User: Which surface does this antibody Fv cover on its target, an EfeO-type cupredoxin-like domain-containing protein from Bradyrhizobium?

Target: MLVELVRKMIVAGGSLGMLLIATQVQAGGPNEICLTYANGQFDPKEPTVPADAPLTIRVKNMESKAIEFESETLKIEKVIAANSEAVLNVRAMKSGRYEFYNDFNEKARGFVNVQ

Starting design: VH: EVQLVESGGGLVQPGGSLRLSCAASGFTFSDWVMNWVRQAPGKGLEWVGEINTKANSYTTHYAESVKGRFTISRDDSKNSLYLQMNSLKTEDTAVYYCARAKYFTIGGVLFRVGLDPWGQGTTVTVSS VL: DIVMTQTPLSLSVTPGQPASISCKSSQSVLHSNGVNYLNWVLQKPGQSPQRLIYEASNRFSGVPDRFSGSGSGTDFTLKISRVEAEDVGVYYCMQGYSLITFGQGTKLEIK

Computed backbone of the complex, before any changes:
Amino acid sequence: MLVELVRKMIVAGGSLGMLLIATQVQAGGPNEICLTYANGQFDPKEPTVPADAPLTIRVKNMESKAIEFESETLKIEKVIAANSEAVLNVRAMKSGRYEFYNDFNEKARGFVNVQ
Amino acid sequence: EVQLVESGGGLVQPGGSLRLSCAASGFTFSDWVMNWVRQAPGKGLEWVGEINTKANSYTTHYAESVKGRFTISRDDSKNSLYLQMNSLKTEDTAVYYCARAKYFTIGGVLFRVGLDPWGQGTTVTVSS
Amino acid sequence: DIVMTQTPLSLSVTPGQPASISCKSSQSVLHSNGVNYLNWVLQKPGQSPQRLIYEASNRFSGVPDRFSGSGSGTDFTLKISRVEAEDVGVYYCMQGYSLITFGQGTKLEIK
């Protein structure tokens, strides 16, 4: 039981009561995805990330005008200058599809698929 | 949905004081530079002032027409923006809007790409 | 403070005809990165102001393509290629380069 509990917590991560889970979660850092905005579109449009882990979204604006990266469900709103990027940190999310878009061109949309 | 709702307008005599509130919802209020803008009856828009975020020490700036008489403050725990107006003059009669700045920073300097959203406004009348 | 001066202050336009509004700033609003921090805002009768154009020439989402902005530095123009009844209101230029200042407004009416 104790050896199995320690192995589960080392392998699984995430439990508040367990030392290795806390260190592994923090030491591993968040997952990172990179989105590029060009020609009125995000690429990739639907990246996939693991559930229950912190997420870092890097958004690179390749256009010569500002955009606003926005997601109500991820609780992000960030204005990004022309030819610039932003790094957005998101708390761990449960499985689901999380829509994002450019508020300055609302036809430009995508989803973060959390599995 | 993103919303701003002003309150606290009313009738006040010259030399009096009034405090306006703006309740924010639907966004992370503490992340945003906030503004007051006013419009006198039949006149154009006049910027009143701004207040920065906690990360920038809540720094404020004011239009010359109100400097020294008006104070902008915020309470991030209540998602609320305030305008304290003292030594009111008849020319302060206006509809007062709160508005969120759309902005970014380049080299530590803040640039504004617009104001969105705007509240519905609250009316202040300064008359004898 | 950067003073914004609009001309004309009032326009009366026959539907389907073009309109043009000038905005001049007392100081340049052009940053060394090539961006003009100049906005156009519309206030329709009885409404709060709404965003129209950012960075001198870029329409916000949902703004009809009959609206176009141009200019750089200190001189800017808003054009409406064919005025429609829904375009009635007061148009403001607004600079966001150094704090915020508005022009006086241009009232657009249908003749």

Model: It covers strands bearing acidic and hydrophobic side chains, along with neighbouring loops. All structures and binding changes here are computed by a model, not measured. Binder residues carry H: or L: for heavy or light chain, target residues have no prefix, and numbering is sequential along each chain. Each round mutates the reference, the best design so far.

User: L:Ser61 hydrogen-bonds to the backbones of Phe104 and Glu106 and rests against Asn105 and Glu106. Does histidine in its place undermine what the reference does well?

Model: Yes, it severely undermines predicted binding. No reliable pose emerges, perhaps because the ring crowds this loop.

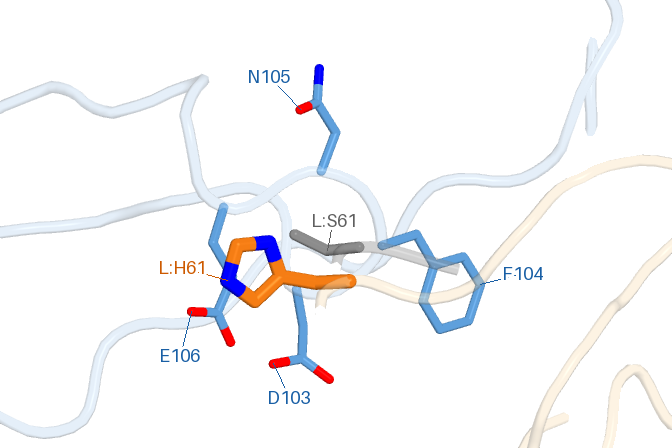
Histidine in place of L:Ser61 near Phe104, Asn105 and Glu106, with the old side chain gray, the new orange and the target blue. Dashes in these pictures mark polar contacts in a single prediction; the text counts only contacts that most of the models share.

User: L:Tyr54 touches Ala66 and Phe104 and hydrogen-bonds to Ala66's backbone. Could methionine in its place cost some grip?

Model: Yes, the modelled grip loosens greatly, leaving the binder's placement uncertain. A flexible chain probably cannot reproduce tyrosine's flat packing surface.

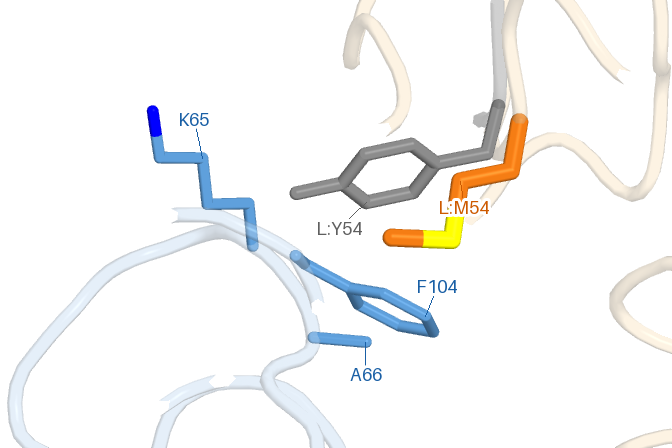
Methionine in place of L:Tyr54, overlaid on the earlier pose near Ala66 and Phe104.

User: H:Phe104, in CDR-H3, lies against Val79 and Ala81. How does leucine in its place affect recognition?

Model: Predicted recognition improves, and this becomes the reference. Leucine keeps both contacts and adds Ile80, although H:Trp32 loses Val79. A smaller aliphatic group may fit this hydrophobic patch more easily.

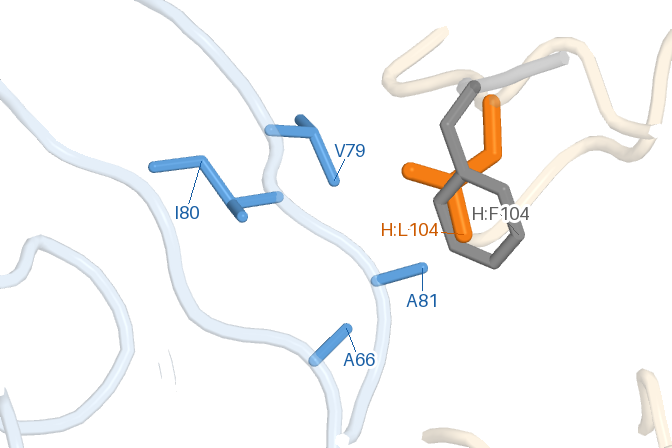
Leucine in place of H:Phe104, beside Val79, Ile80 and Ala81.

User: H:Tyr103 grazes Val79, H:Leu104 covers Val79 through Ala81, and H:Gly114 has no lasting contact. What do threonine, valine and arginine in their respective places do to binding strength?

Model: Predicted strength falls sharply, with no dependable pose. Arginine in place of glycine might distort CDR-H3, but no mutation can be singled out.

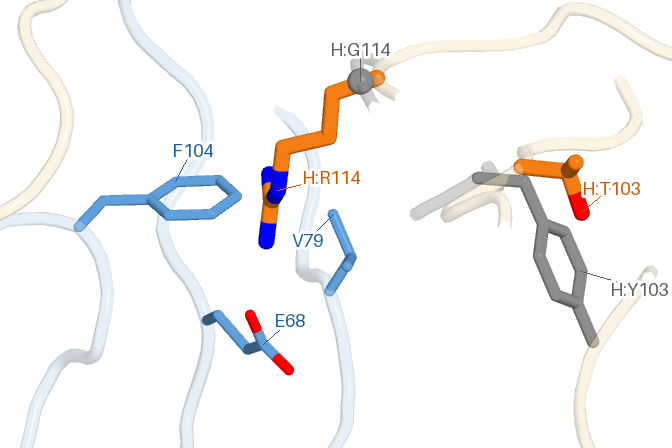
Arginine in place of H:Gly114 and threonine in place of H:Tyr103, overlaid on the earlier pose near Glu68, Val79 and Phe104.

User: Do arginine in place of H:Gly26, which lacks steady target contact, and threonine in place of H:Leu104, on that hydrophobic patch, undermine the reference?

Model: No, they are predicted to build on it, and both carry forward. H:Thr104 touches Val79 and Ala81 but not Ile80, L:Glu55 gains packing against Ala66, and H:Arg26 finds no steady partner. Threonine's compactness may help, though its effect is not isolated.

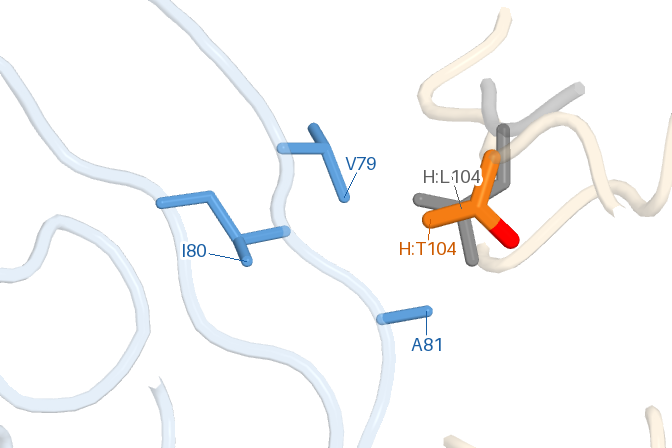
Threonine in place of H:Leu104, beside Val79, Ile80 and Ala81.

User: H:Lys102 lies against Glu68 and Val79 and forms salt bridges with Glu68, Glu77 and Asp103. Could alanine in its place cost grip?

Model: Yes, the computed grip is far looser, and no clear pose remains. The acidic cluster probably needs lysine's reach and positive charge.

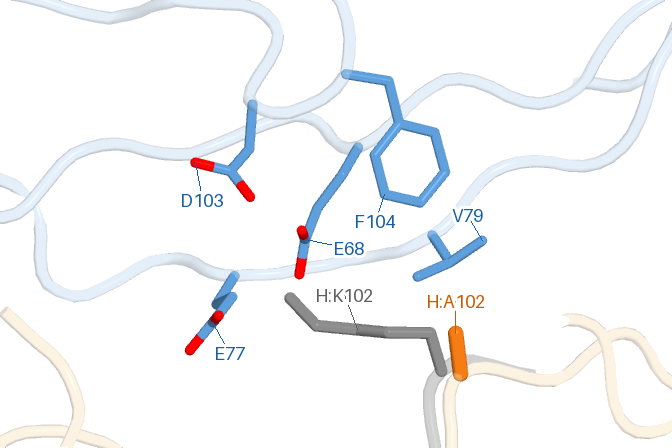
Alanine in place of H:Lys102, overlaid on the earlier pose near Glu68, Glu77 and Asp103.

User: L:Glu55 touches Ala66 and hydrogen-bonds to its backbone. Can you explain how methionine in place of this glutamate affects recognition?

Model: Predicted recognition suffers badly. The pose is uncertain, plausibly because methionine cannot match a carboxylate as a hydrogen-bond acceptor.

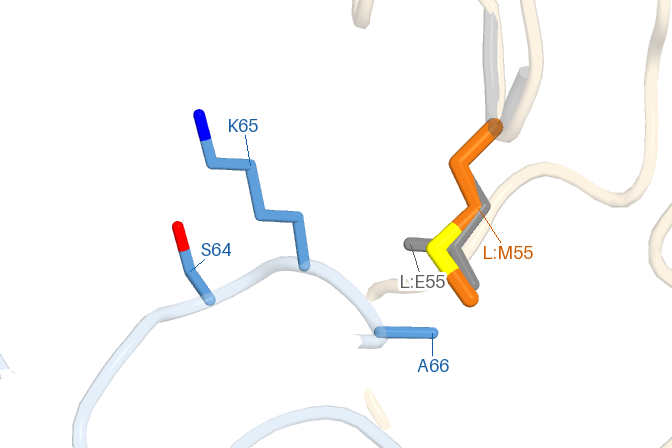
Methionine in place of L:Glu55, overlaid on the earlier pose near Ser64, Lys65 and Ala66.

User: L:Tyr54 now meets Phe104 and bonds to Ala66's backbone. Identify the impact of histidine in its place on binding strength.

Model: Expected strength drops steeply, without a trustworthy pose. Histidine's smaller, more polar ring may suit Phe104 poorly.

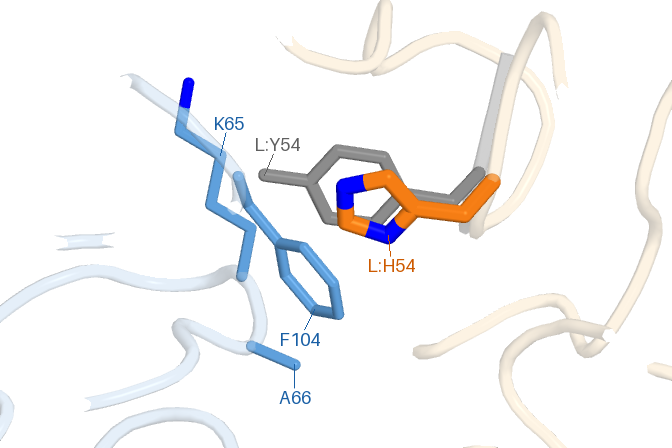
Histidine in place of L:Tyr54, beside Lys65, Ala66 and Phe104.

User: Does valine in place of L:Asn58, which rests against Lys65, undermine the reference?

Model: Yes, predicted binding is far worse, and the model cannot place the binder reliably. A branched, nonpolar group may be a poor neighbour for this lysine.

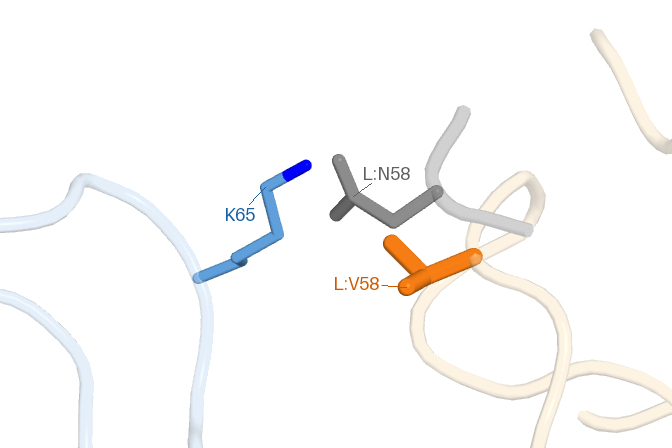
Valine in place of L:Asn58, beside Lys65.

User: H:Thr104 touches Val79 and Ala81, while L:Tyr54 engages Ala66 and Phe104. Could arginine and glycine in their respective places cost grip?

Model: Yes, the modelled grip loosens drastically, with no settled pose. Either a bulky charge on the hydrophobic patch or the missing ring could be responsible.

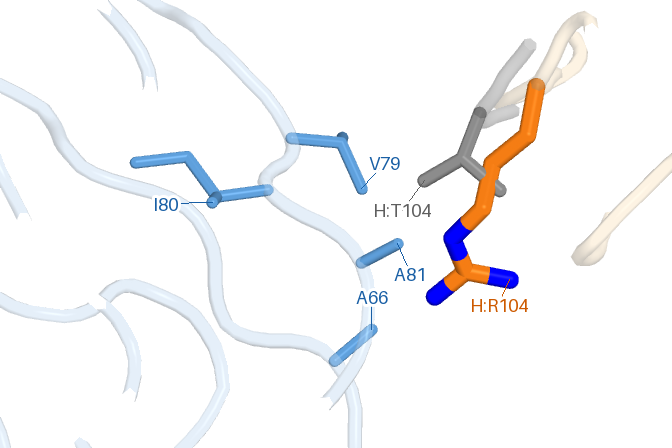
Arginine in place of H:Thr104, overlaid on the earlier pose near Val79, Ile80 and Ala81.

User: How does recognition respond to leucine in place of L:Glu55, Ala66's partner, plus threonine in place of L:Ser61, which contacts Phe104 through Glu106?

Model: Computed recognition suffers greatly, and the arrangement is unclear. A lost hydrogen bond and added crowding are both possible causes.

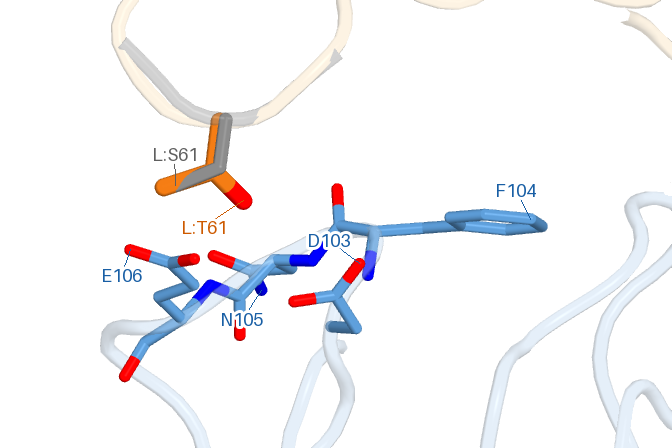
Threonine in place of L:Ser61, overlaid on the earlier pose near Phe104, Asn105 and Glu106.

User: Identify the impact of leucine alone in place of L:Glu55, at that Ala66 contact.

Model: Predicted binding strength decreases sharply, again without a credible pose. Leucine is damaging by itself, probably because, like methionine, it gives up the bond to Ala66's backbone.

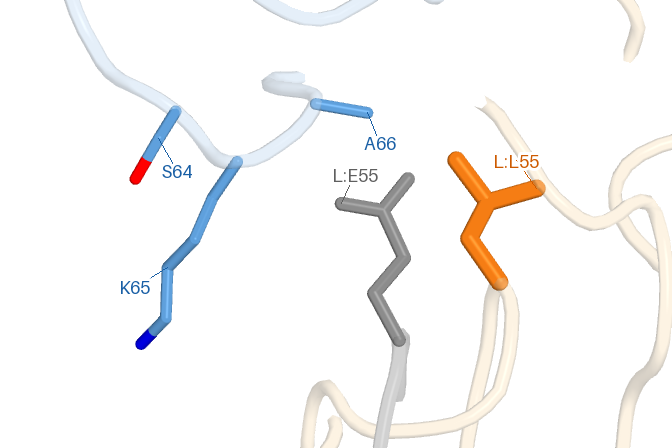
Leucine in place of L:Glu55, beside Ser64, Lys65 and Ala66.

User: Does aspartate in place of L:Ser61, against Phe104 through Glu106, undermine the reference?

Model: Yes, it heavily undermines modelled binding and leaves the pose in doubt. As with histidine, size may matter, and Glu106 could also repel the charge.

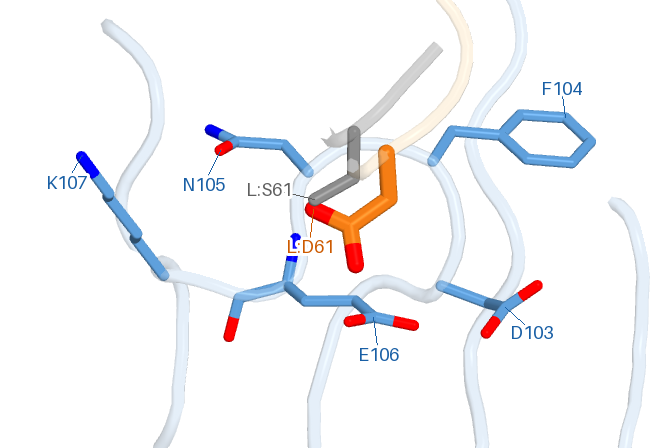
Aspartate in place of L:Ser61, overlaid on the earlier pose near Asp103 through Lys107.

User: L:Val35 brushes Ser64 and Ala82, and L:Tyr54 meets Ala66 and Phe104. Could threonine and leucine in their respective places cost grip?

Model: Yes, the expected grip is much weaker, with no convincing pose. The other tyrosine replacements point to that loss, though threonine may contribute.

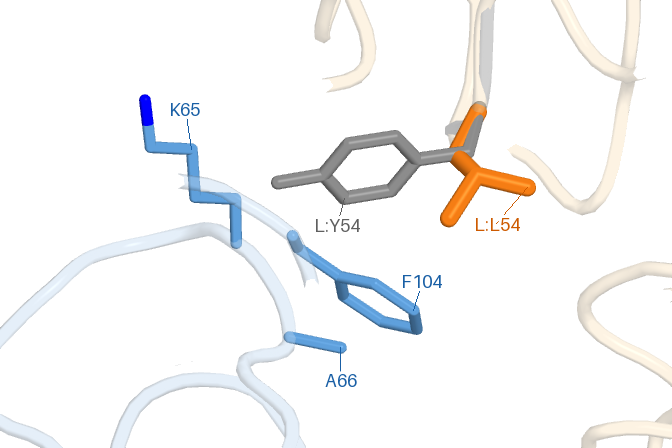
Leucine in place of L:Tyr54, overlaid on the earlier pose near Ala66 and Phe104.

User: H:Tyr58 has no stable contact, H:Tyr103 grazes Val79, and H:Thr104 touches Val79 and Ala81. I wonder how glycine, glutamine and valine in their respective places affect recognition.

Model: Predicted recognition improves, and all three enter the reference. Their contacts stay essentially the same, while H:Val113 gains Ala66. Valine is shaped like threonine but nonpolar, which may suit the patch, though the contacts do not reveal which mutation helps.

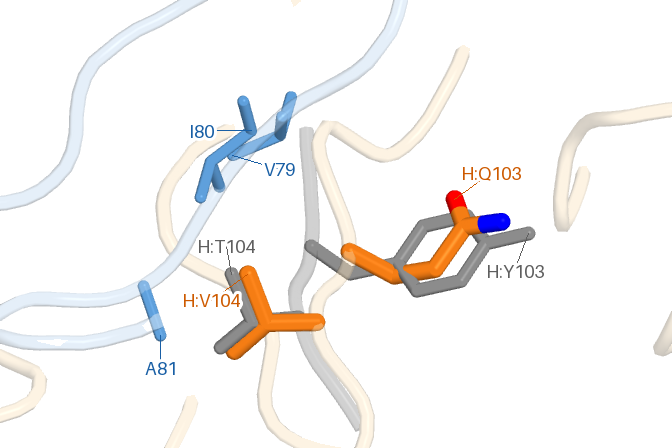
Valine in place of H:Thr104 and glutamine in place of H:Tyr103, beside Val79, Ile80 and Ala81.

User: H:Lys102 now pairs with Glu68 and Asp103 and still touches Val79. Identify the impact of alanine in its place.

Model: Computed binding strength again plunges, and the pose is unresolved. The positive charge appears important in this reference too.

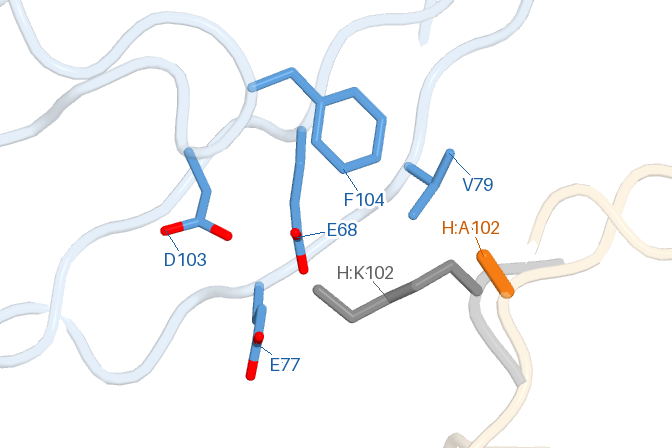
Alanine in place of H:Lys102, overlaid on the earlier pose near Glu68, Val79 and Asp103.

User: H:Gln103 brushes Val79, L:Tyr54 touches Phe104, and L:Ser61 bonds to Glu106's backbone. Do leucine, tryptophan and phenylalanine in their respective places undermine the reference?

Model: Yes, predicted binding is far worse. H:Leu103 still brushes Val79, while L:Trp54 meets Lys65 and Phe104 and bonds to Ala66's backbone. L:Phe61 touches Glu106 and Lys107 but lacks serine's hydrogen bond. That loss may outweigh the added contacts, though the mutations' effects cannot be separated.

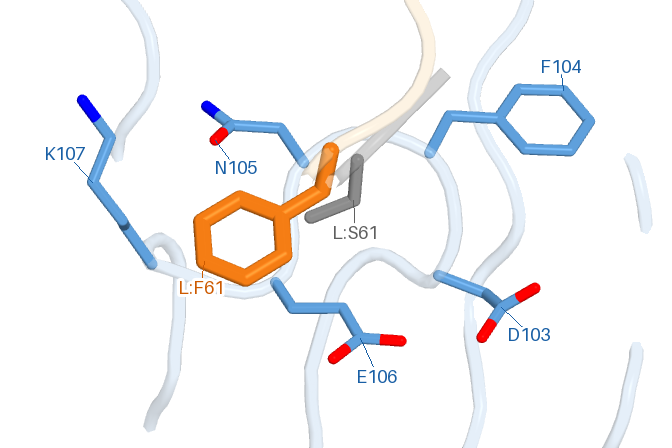
Phenylalanine in place of L:Ser61, beside Asp103 through Lys107.

User: Which design is best overall?

Model: The reference from round fifteen, which is predicted to bind far better than the start. It has arginine in place of H:Gly26, glycine in place of H:Tyr58, glutamine in place of H:Tyr103 and valine in place of H:Phe104.

Its sequence: VH: EVQLVESGGGLVQPGGSLRLSCAASRFTFSDWVMNWVRQAPGKGLEWVGEINTKANSGTTHYAESVKGRFTISRDDSKNSLYLQMNSLKTEDTAVYYCARAKQVTIGGVLFRVGLDPWGQGTTVTVSS VL: DIVMTQTPLSLSVTPGQPASISCKSSQSVLHSNGVNYLNWVLQKPGQSPQRLIYEASNRFSGVPDRFSGSGSGTDFTLKISRVEAEDVGVYYCMQGYSLITFGQGTKLEIK

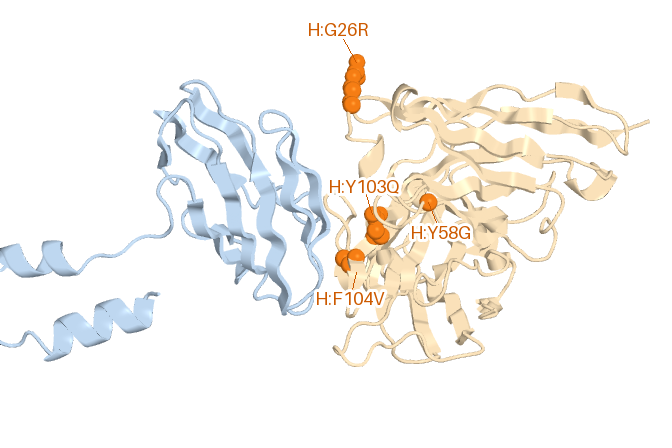
The final complex, with the target pale blue, the binder pale orange and side chains that differ from the start as orange spheres.

User: What does this target want from a binder?

Model: The predictions favor positive charge facing its acidic residues, notably H:Lys102 against Glu68 and Asp103. H:Arg100 and L:Arg51 add salt bridges to Glu77 and Asp103, though no round varies them. Over Val79 and Ala81, the favored designs have a compact, uncharged side chain such as H:Val104.

In the light chain, the predictions favor the ring of L:Tyr54 against Phe104, the carboxylate of L:Glu55 at Ala66's backbone, polar L:Asn58 beside Lys65 and small L:Ser61 against Glu106. They argue against removing H:Lys102's charge, replacing L:Tyr54, making L:Glu55 or L:Asn58 hydrophobic, or enlarging L:Ser61.